# Reading an antibody interface on a DUF1491 protein, one mutation at a time

The surface in question is a mix of greasy and charged ground. A helix offers Lys83, Ser84, Arg87, Gln88 and Phe91, with Glu80 at one end. Beside it run two strand segments, His59 to Asp63 and Val72 to Ile74, then loops around Val40 and Asp94. It belongs to a DUF1491 domain-containing protein from Rhodobacterales.

The binder is an antibody Fv. Its heavy chain (HC) covers the helix and the nearby strand; its light chain (LC) covers Leu62, Val40 and Asp94. Residues are numbered sequentially along each chain. All structures and binding effects described here are computed predictions, not measurements.

Target sequence: MSEIGMTLSRLSSDSWISSYRQHLQLEGIPFYILKKGNSVAGSILIKVSMSGDLAKVYHNVLDAKGDSNWDVLIEGNHEEIDKSLERQISFDSDLWLLEVEEKEGKCLLDKPFLKRG

Starting antibody: VH: DVQLQESGPSLVKPSQTLSLTCSVTGDSIRFIPWSWIRKFPGNRLEYMGYVLPSGNAIYNPSLKSRISITRDTSKNQYYLDLNSVTTEDTATYYCANYNLKYWGQGTLVTVSA VL: DIVLTQSPATLSVTPGNSVSLSCRASQSVSLNLHWYQQKSHESPRLLIKYASQLVSGIPSRFRGRGRGTRFRLSINSVETEDFGMYFCQQGLSSIKTFGGGTKLEIK

Co-folded model of the target and the binder:
């Protein structure tokens, strides 16, 4: 697909999130919306909660070729991560905060059909 | 209330390293990404890059081999180093948060022999 | 790189009249286009986010519209405090880019 030049050049944030939730449901991976953001273009942060009081937060990065990737914004224990997320909301109220619970960190963000680009 | 303040030299000689500090008050720098932007004579703005909460940075490809953005969370400061400057690096330098809501006042740096 | 082209470079206007500024993107940025004002000796100030959403505290005489590659900022009944530089900025890519600016000056 040309991800640019359709009636919406890219999926809206809420449409992408709906698709992501459906794919996680098929894998039996719990998903939560911790905070809704701007439905059209709000940036998306994804907290992946793992075993052993560990979590990672992913954000979307557009690389030099124009390809989008999900990279680790921060990782650590839940207390550190949740404080970071609180601060990020205070600086950008349009953010979406999502949570995925999977003991080994499986979150499907490596799948081509879930890349934002 | 979050406030940002740039500091550093106003004059740098060609081939030297331009080093600037952004001091942040009113909140911790530890938990969000922070950026550097510059404005050239003639009003062209350039987003230079940003540092992540992890401590890693992402740079404008046009500056990749010359730029370093780092931070010191104990001082609540983050830094710009731009190596091998030329007169074309003369600009007003701003610090800001990643989504460009809060900006410092800017500091003019002139690169001149 | 996503290039933003602003026009005109300069607008001269008598206070009380209305103006419209243009920003064109080299490729679609959908609604991820933002407008800033910069007055002399000040840092940039966000006016409009996501093409059309007025930022809290910004006067309603400012209006943004557009989608994709073509965007406009309108100022209804320009006031003397509105003179200065105006920049568009795309936030689609992680390394953001800005338009070349439009200078709004008194006629």

Each variant below is built on the parent, meaning the best-ranked design so far. A variant that ranks better becomes the next parent; otherwise the parent stays.

## LC Ser94Val

The first variant carries LC Ser94Val, in CDR-L3, and ranks worse than the parent. Ser94 touches target Val61, and its side chain hydrogen-bonds to the backbone of target Leu62. Valine has no settled position in the model. A likely reason is that valine cannot make that hydrogen bond. The parent keeps serine.

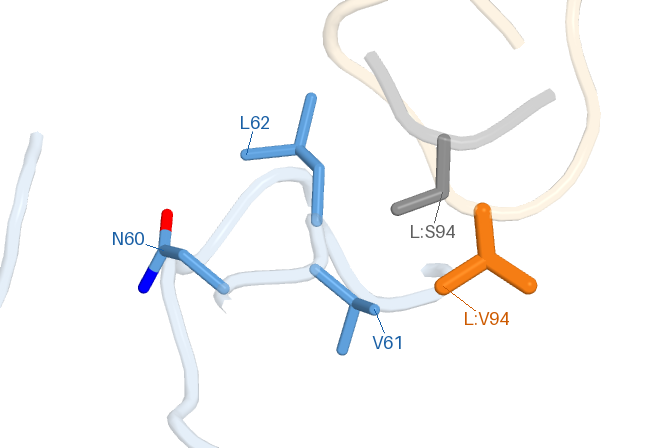
LC Ser94Val beside target Asn60, Val61 and Leu62, with the old side chain in gray, the new one in orange and the target's residues in blue. Only one of the repeated predictions is pictured each time, with dashes for its possible hydrogen bonds; a bond that most other predictions lack is treated as absent in the text.

## HC Phe31Trp

HC Phe31Trp, in CDR-H1, ranks far better, and Trp31 joins the parent. Phe31 sits against target Lys83, Ser84 and Arg87. Tryptophan keeps those neighbors and adds Ile74 and Glu80, while its backbone still hydrogen-bonds to Ser84, though no longer to Gln88. The larger aromatic surface probably accounts for the gain. Two light-chain contacts, from Lys49 and Gln53, thin out without cancelling it.

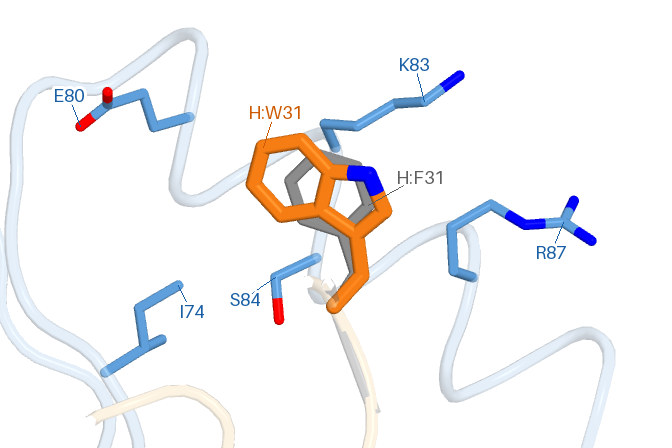
HC Phe31Trp beside target Ile74, Glu80, Lys83, Ser84 and Arg87.

## HC Leu52Gln

With HC Leu52Gln, in CDR-H2, predicted affinity decreases. Leu52 lies against target His59 and Leu73. Glutamine hydrogen-bonds to His59 and still touches Leu73, but nearby HC Ile58 loses its contact with target Val61. The new hydrogen bond does not seem to repay placing a polar side chain in this greasy spot. Leucine stays.

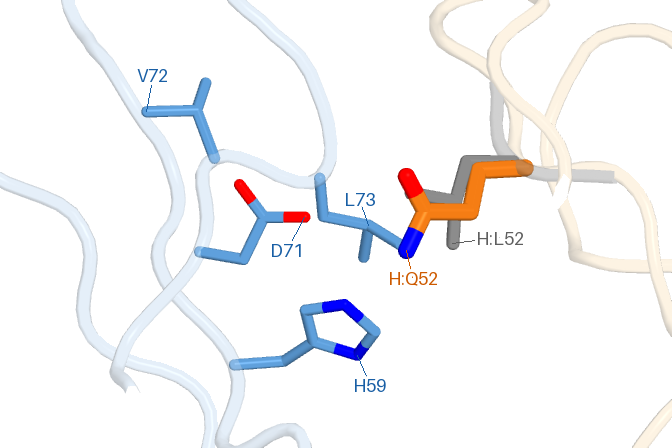
HC Leu52Gln beside target His59, Asp71, Val72 and Leu73.

## HC Ile32Ala

HC Ile32Ala, also in CDR-H1, is predicted to be very harmful, ranking far below the parent. Ile32 packs against target Arg87, Gln88 and Phe91 on the helix. Alanine is much smaller, and the model finds no reliable placement for it. Losing that hydrophobic bulk is the probable cause. The parent keeps isoleucine.

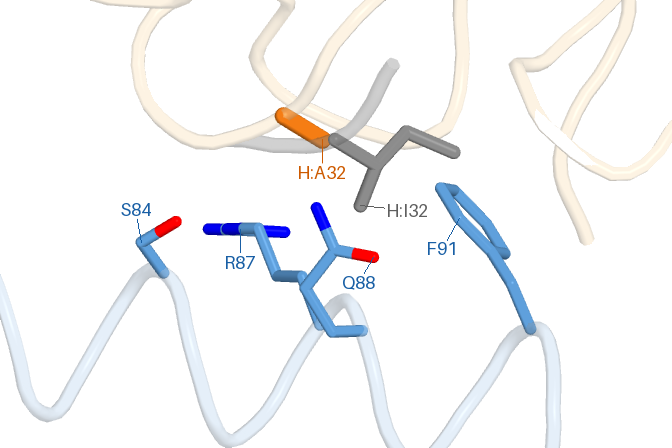
HC Ile32Ala beside target Ser84, Arg87, Gln88 and Phe91.

## HC Trp31Phe with LC Ser30Asp

This variant pairs HC Trp31Phe with LC Ser30Asp, in CDR-L1, and ranks far worse. Trp31 covers target residues from Ile74 to Arg87, whereas the returning phenylalanine has no dependable pose. LC Ser30 makes only a marginal contact with target Val40, and Asp30 is not clearly placed either.

The earlier Phe31Trp step is the exact reverse of the heavy-chain change, so losing tryptophan is enough to expect a large drop. What Asp30 adds is unknown. Neither mutation is kept.

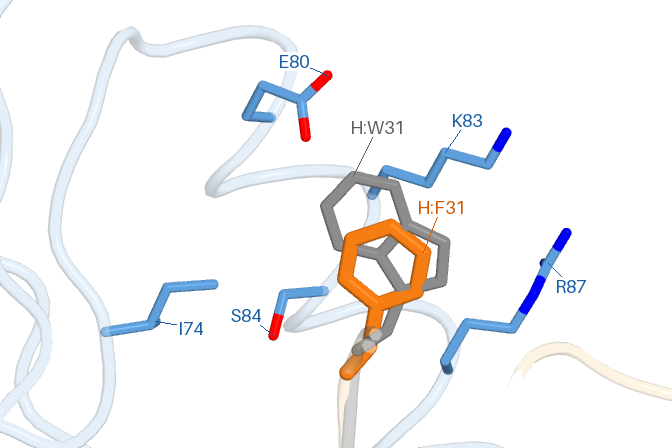
HC Trp31Phe beside target Ile74, Glu80, Lys83, Ser84 and Arg87.

## LC Lys49Ala

LC Lys49Ala sits in the framework, next to CDR-L2, and its predicted affinity falls sharply. Lys49 forms a salt bridge with target Asp94. Alanine carries no charge and is not confidently placed, so the lost charge pairing is the simplest explanation. A framework residue can matter as much as a loop residue when it faces the target. Lysine remains.

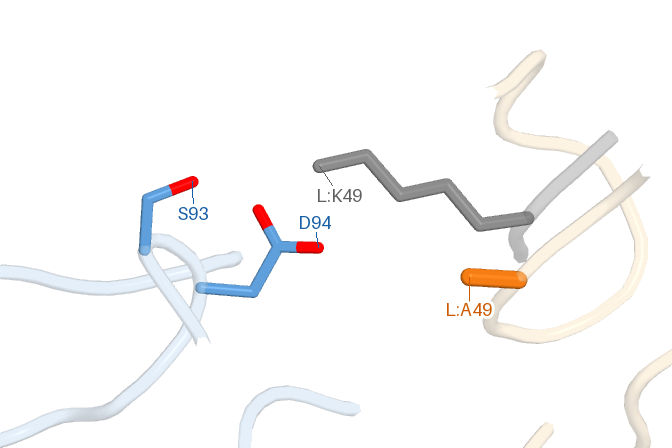
LC Lys49Ala beside target Ser93 and Asp94.

## LC Ser93Leu

LC Ser93Leu, in CDR-L3, ranks better and is carried forward. Ser93 only grazes target Leu62 and Asp63; Leu93 packs firmly against both and reaches Ala64. The gain probably comes from a larger hydrophobic side chain covering a surface that serine leaves mostly open. Its neighbor, Ser94, keeps its own polar role.

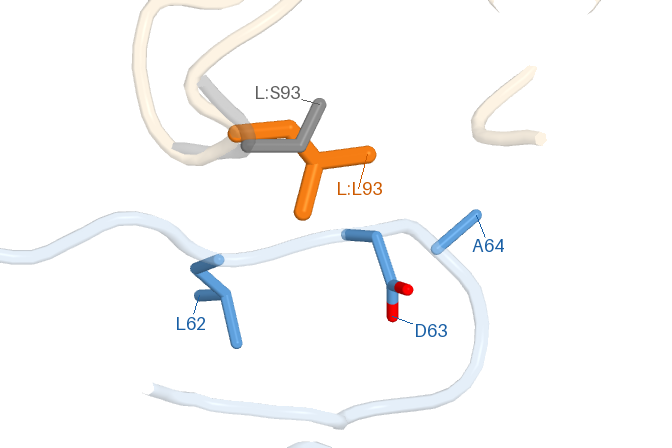
LC Ser93Leu beside target Leu62, Asp63 and Ala64.

## HC Ser54Val with LC Leu31Ile

Here HC Ser54Val, in CDR-H2, comes with LC Leu31Ile, in CDR-L1. Together they rank better, and both enter the parent. Position 54 keeps its backbone-to-backbone hydrogen bond with target Leu73, and valine adds side-chain packing on the same residue. Ile31 holds on to target Val40 and gains Ala41. HC Leu52, meanwhile, loses its contact with Leu73.

More hydrophobic contact is a reasonable explanation, but the pair was tried only together, so neither mutation can claim the credit.

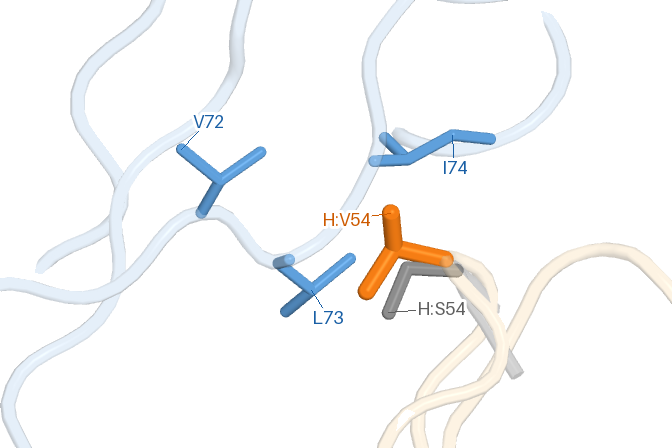
HC Ser54Val beside target Val72, Leu73 and Ile74.

## LC Ile31Trp

LC Ile31Trp ranks worse. Ile31 touches target Val40 and Ala41; tryptophan keeps Val40, drops Ala41 and picks up Ser12. Nearby LC Lys49, Tyr50 and Gln53 even gain contacts with target Asp94 or Asn38. The contacts alone therefore don't explain the decline, though the bulk of tryptophan may suit this spot poorly. Isoleucine stays.

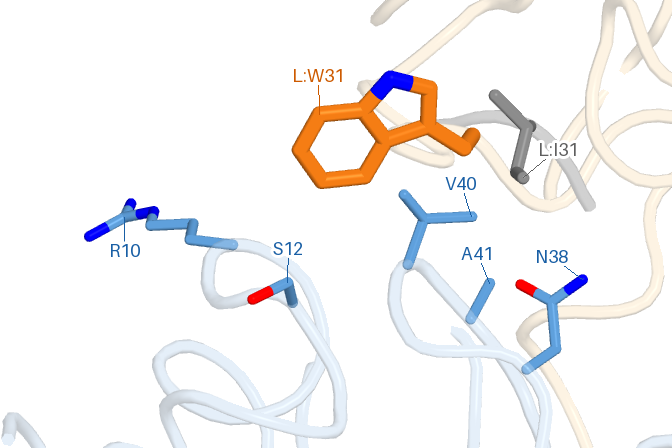
LC Ile31Trp beside target Arg10, Ser12, Asn38, Val40 and Ala41.

## LC Gln53Glu

LC Gln53Glu, in CDR-L2, leaves the ranking about where it was. Gln53 makes only slight contact with target Asn38 and Asp94. Glutamate puts a negative charge near Asp94, which is also negative, so some penalty might be expected. None is evident, perhaps because the position is so loosely engaged. The parent is unchanged.

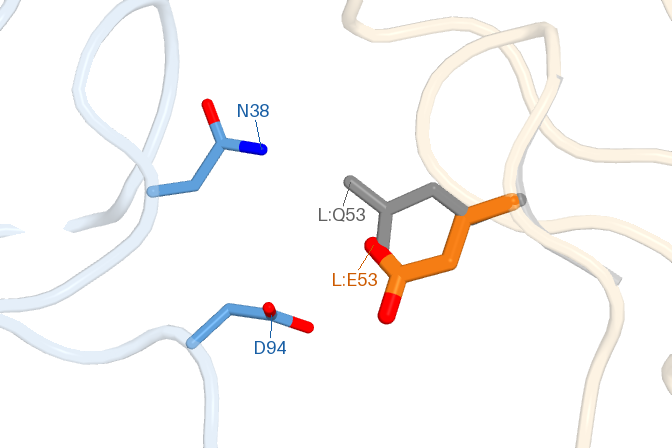
LC Gln53Glu beside target Asn38 and Asp94.

## HC Tyr98Lys

HC Tyr98Lys, in CDR-H3, is predicted to be harmless, ranking level with the parent. Tyr98 has no lasting contact with the target, and Lys98 manages no more than a faint one with target His59. With so little at stake on either side of the swap, a flat result is unsurprising. Tyrosine is retained.

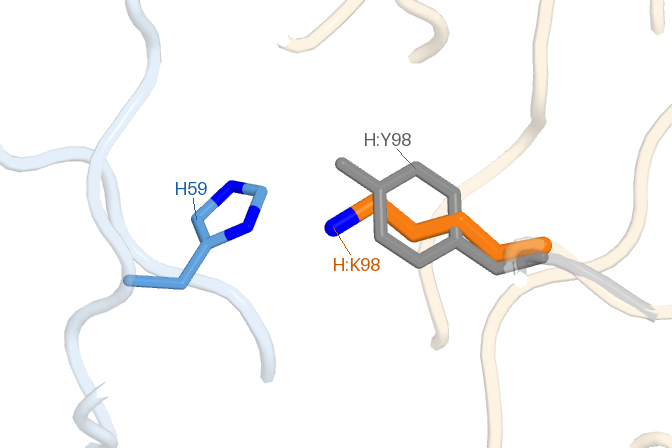
HC Tyr98Lys beside target His59.

## HC Tyr98Lys with LC Gly91Ser

The same HC Tyr98Lys returns, now with LC Gly91Ser in CDR-L3, and the ranking again barely moves. Lys98 still only brushes target His59. Neither Gly91 nor Ser91 holds a stable contact with the target, so there is little through which the added mutation could act directly. Neither change is adopted.

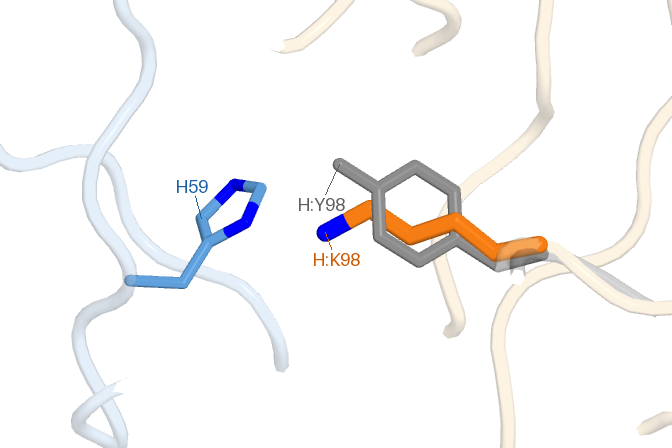
HC Tyr98Lys beside target His59, in the variant that also carries LC Gly91Ser.

## HC Trp31Leu with LC Ile31Asn

HC Trp31Leu and LC Ile31Asn share a number but sit on different chains. The pair ranks far worse. On the heavy chain, leucine keeps target Lys83 and Ser84 but loses Ile74, Glu80 and Arg87, and HC Trp34 lets go of target Phe91. On the light chain, asparagine keeps Val40 and loses Ala41.

Both sites give up hydrophobic surface, the likely source of the harm, but the variant cannot say how the loss divides between them. The parent keeps Trp31 and Ile31.

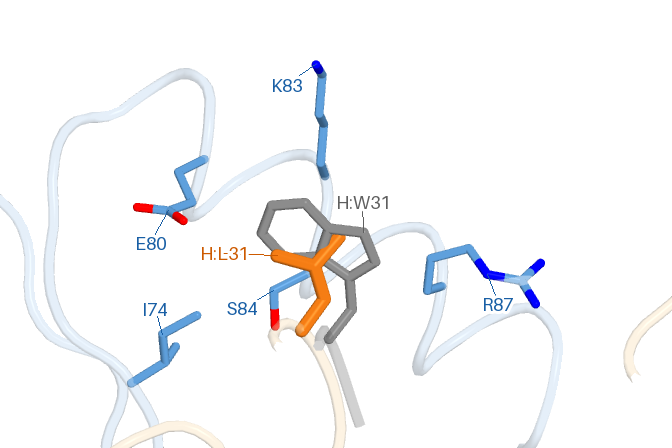
HC Trp31Leu beside target Ile74, Glu80, Lys83, Ser84 and Arg87.

## HC Asn56Ser

HC Asn56Ser, in CDR-H2, makes no appreciable difference to predicted affinity. Neither asparagine nor serine has a steady contact with the target. This is a small exchange of one polar side chain for another, away from the working surface, and the parent stays as it is.

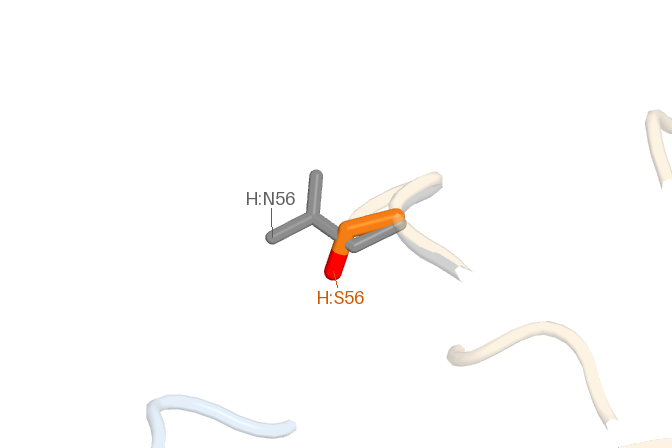
HC Asn56Ser, with no target residue close enough to be drawn.

## HC Leu52Glu

HC Leu52Glu revisits a CDR-H2 position and ranks worse. Leu52 rests on target His59. Glutamate hydrogen-bonds to His59 and touches Leu73, yet HC Ile58 and LC Ser94 both lose contact with target Val61. As with glutamine, the added polar contact apparently fails to offset the loss of a hydrophobic side chain. Leucine remains.

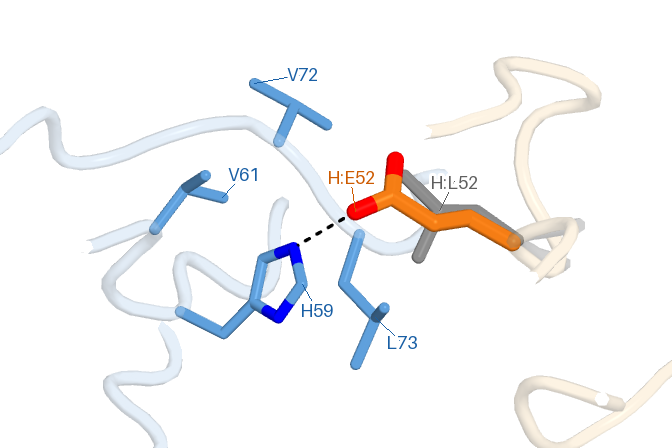
HC Leu52Glu beside target His59, Val61, Val72 and Leu73.

## LC Gln27Arg

LC Gln27Arg, in CDR-L1, ranks about the same as the parent. Gln27 lightly touches target Leu8 and Ala64, whereas the arginine side chain hydrogen-bonds to the backbone of Ala64. The contacts don't show why this brings no benefit; an extra hydrogen bond is not always an improvement. Glutamine stays.

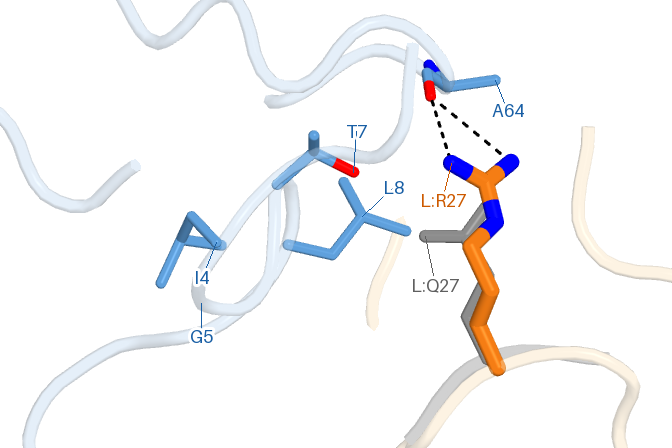
LC Gln27Arg beside target Ile4, Gly5, Thr7, Leu8 and Ala64.

## HC Pro33Leu

HC Pro33Leu, in CDR-H1, is also predicted to be neutral. Pro33 has slight contact with target Leu73 and Gln88; leucine packs more definitely on Leu73. That extra contact does not lift the ranking, and the contacts give no clear reason. Proline is kept.

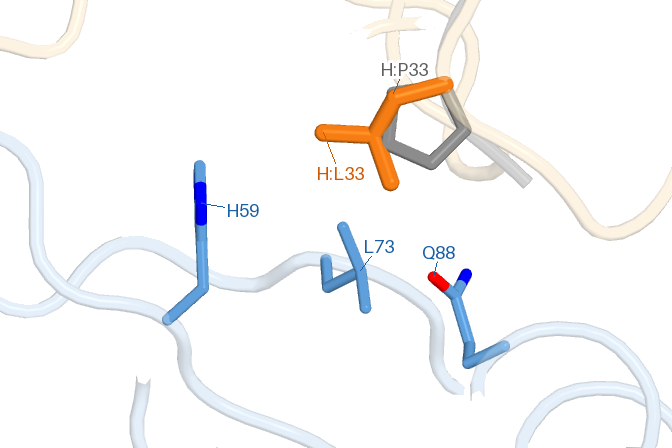
HC Pro33Leu beside target His59, Leu73 and Gln88.

## The best design

The overall best is the parent that emerged from HC Ser54Val with LC Leu31Ile. It carries four mutations relative to the start, HC Phe31Trp, HC Ser54Val, LC Leu31Ile and LC Ser93Leu, and ranks far better than the starting antibody.

Best antibody: VH: DVQLQESGPSLVKPSQTLSLTCSVTGDSIRWIPWSWIRKFPGNRLEYMGYVLPVGNAIYNPSLKSRISITRDTSKNQYYLDLNSVTTEDTATYYCANYNLKYWGQGTLVTVSA VL: DIVLTQSPATLSVTPGNSVSLSCRASQSVSINLHWYQQKSHESPRLLIKYASQLVSGIPSRFRGRGRGTRFRLSINSVETEDFGMYFCQQGLLSIKTFGGGTKLEIK

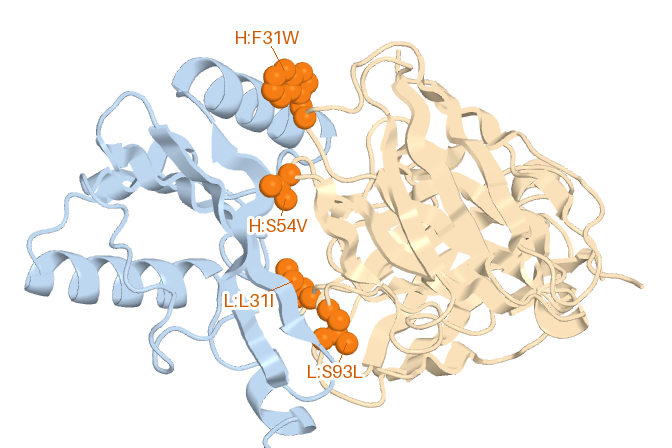
The whole complex, with the target in pale blue, the binder in pale orange and the side chains that differ from the start as orange spheres.

## What this target wants from a binder

The predictions favor hydrophobic grip on the helix. HC position 31 wants a large aromatic side chain: tryptophan clearly outranks phenylalanine, and leucine fares badly, though only alongside a light-chain change. Next to it, HC position 32 wants isoleucine's bulk rather than alanine.

On the strands, HC position 52 favors leucine over glutamine or glutamate, even though both polar replacements hydrogen-bond to His59. LC position 93 favors leucine over serine, while LC position 94 favors serine over valine. Adjacent residues can thus need opposite chemistry. Valine at HC 54 and isoleucine at LC 31 look favorable as a pair, with their separate effects unresolved; tryptophan at LC 31 is best avoided.

Charge matters at the edge. LC Lys49 should stay, opposite target Asp94. HC Asp27 and Arg30 also pair with target Arg87 and Glu80, but no variant tests them.

Finally, the predictions give little reason to expect gains from the changes tried at HC 33, 56 and 98 or LC 27 and 53. Some of these add a contact without improving the ranking, a reminder to ask what a new contact replaces and whether it matters.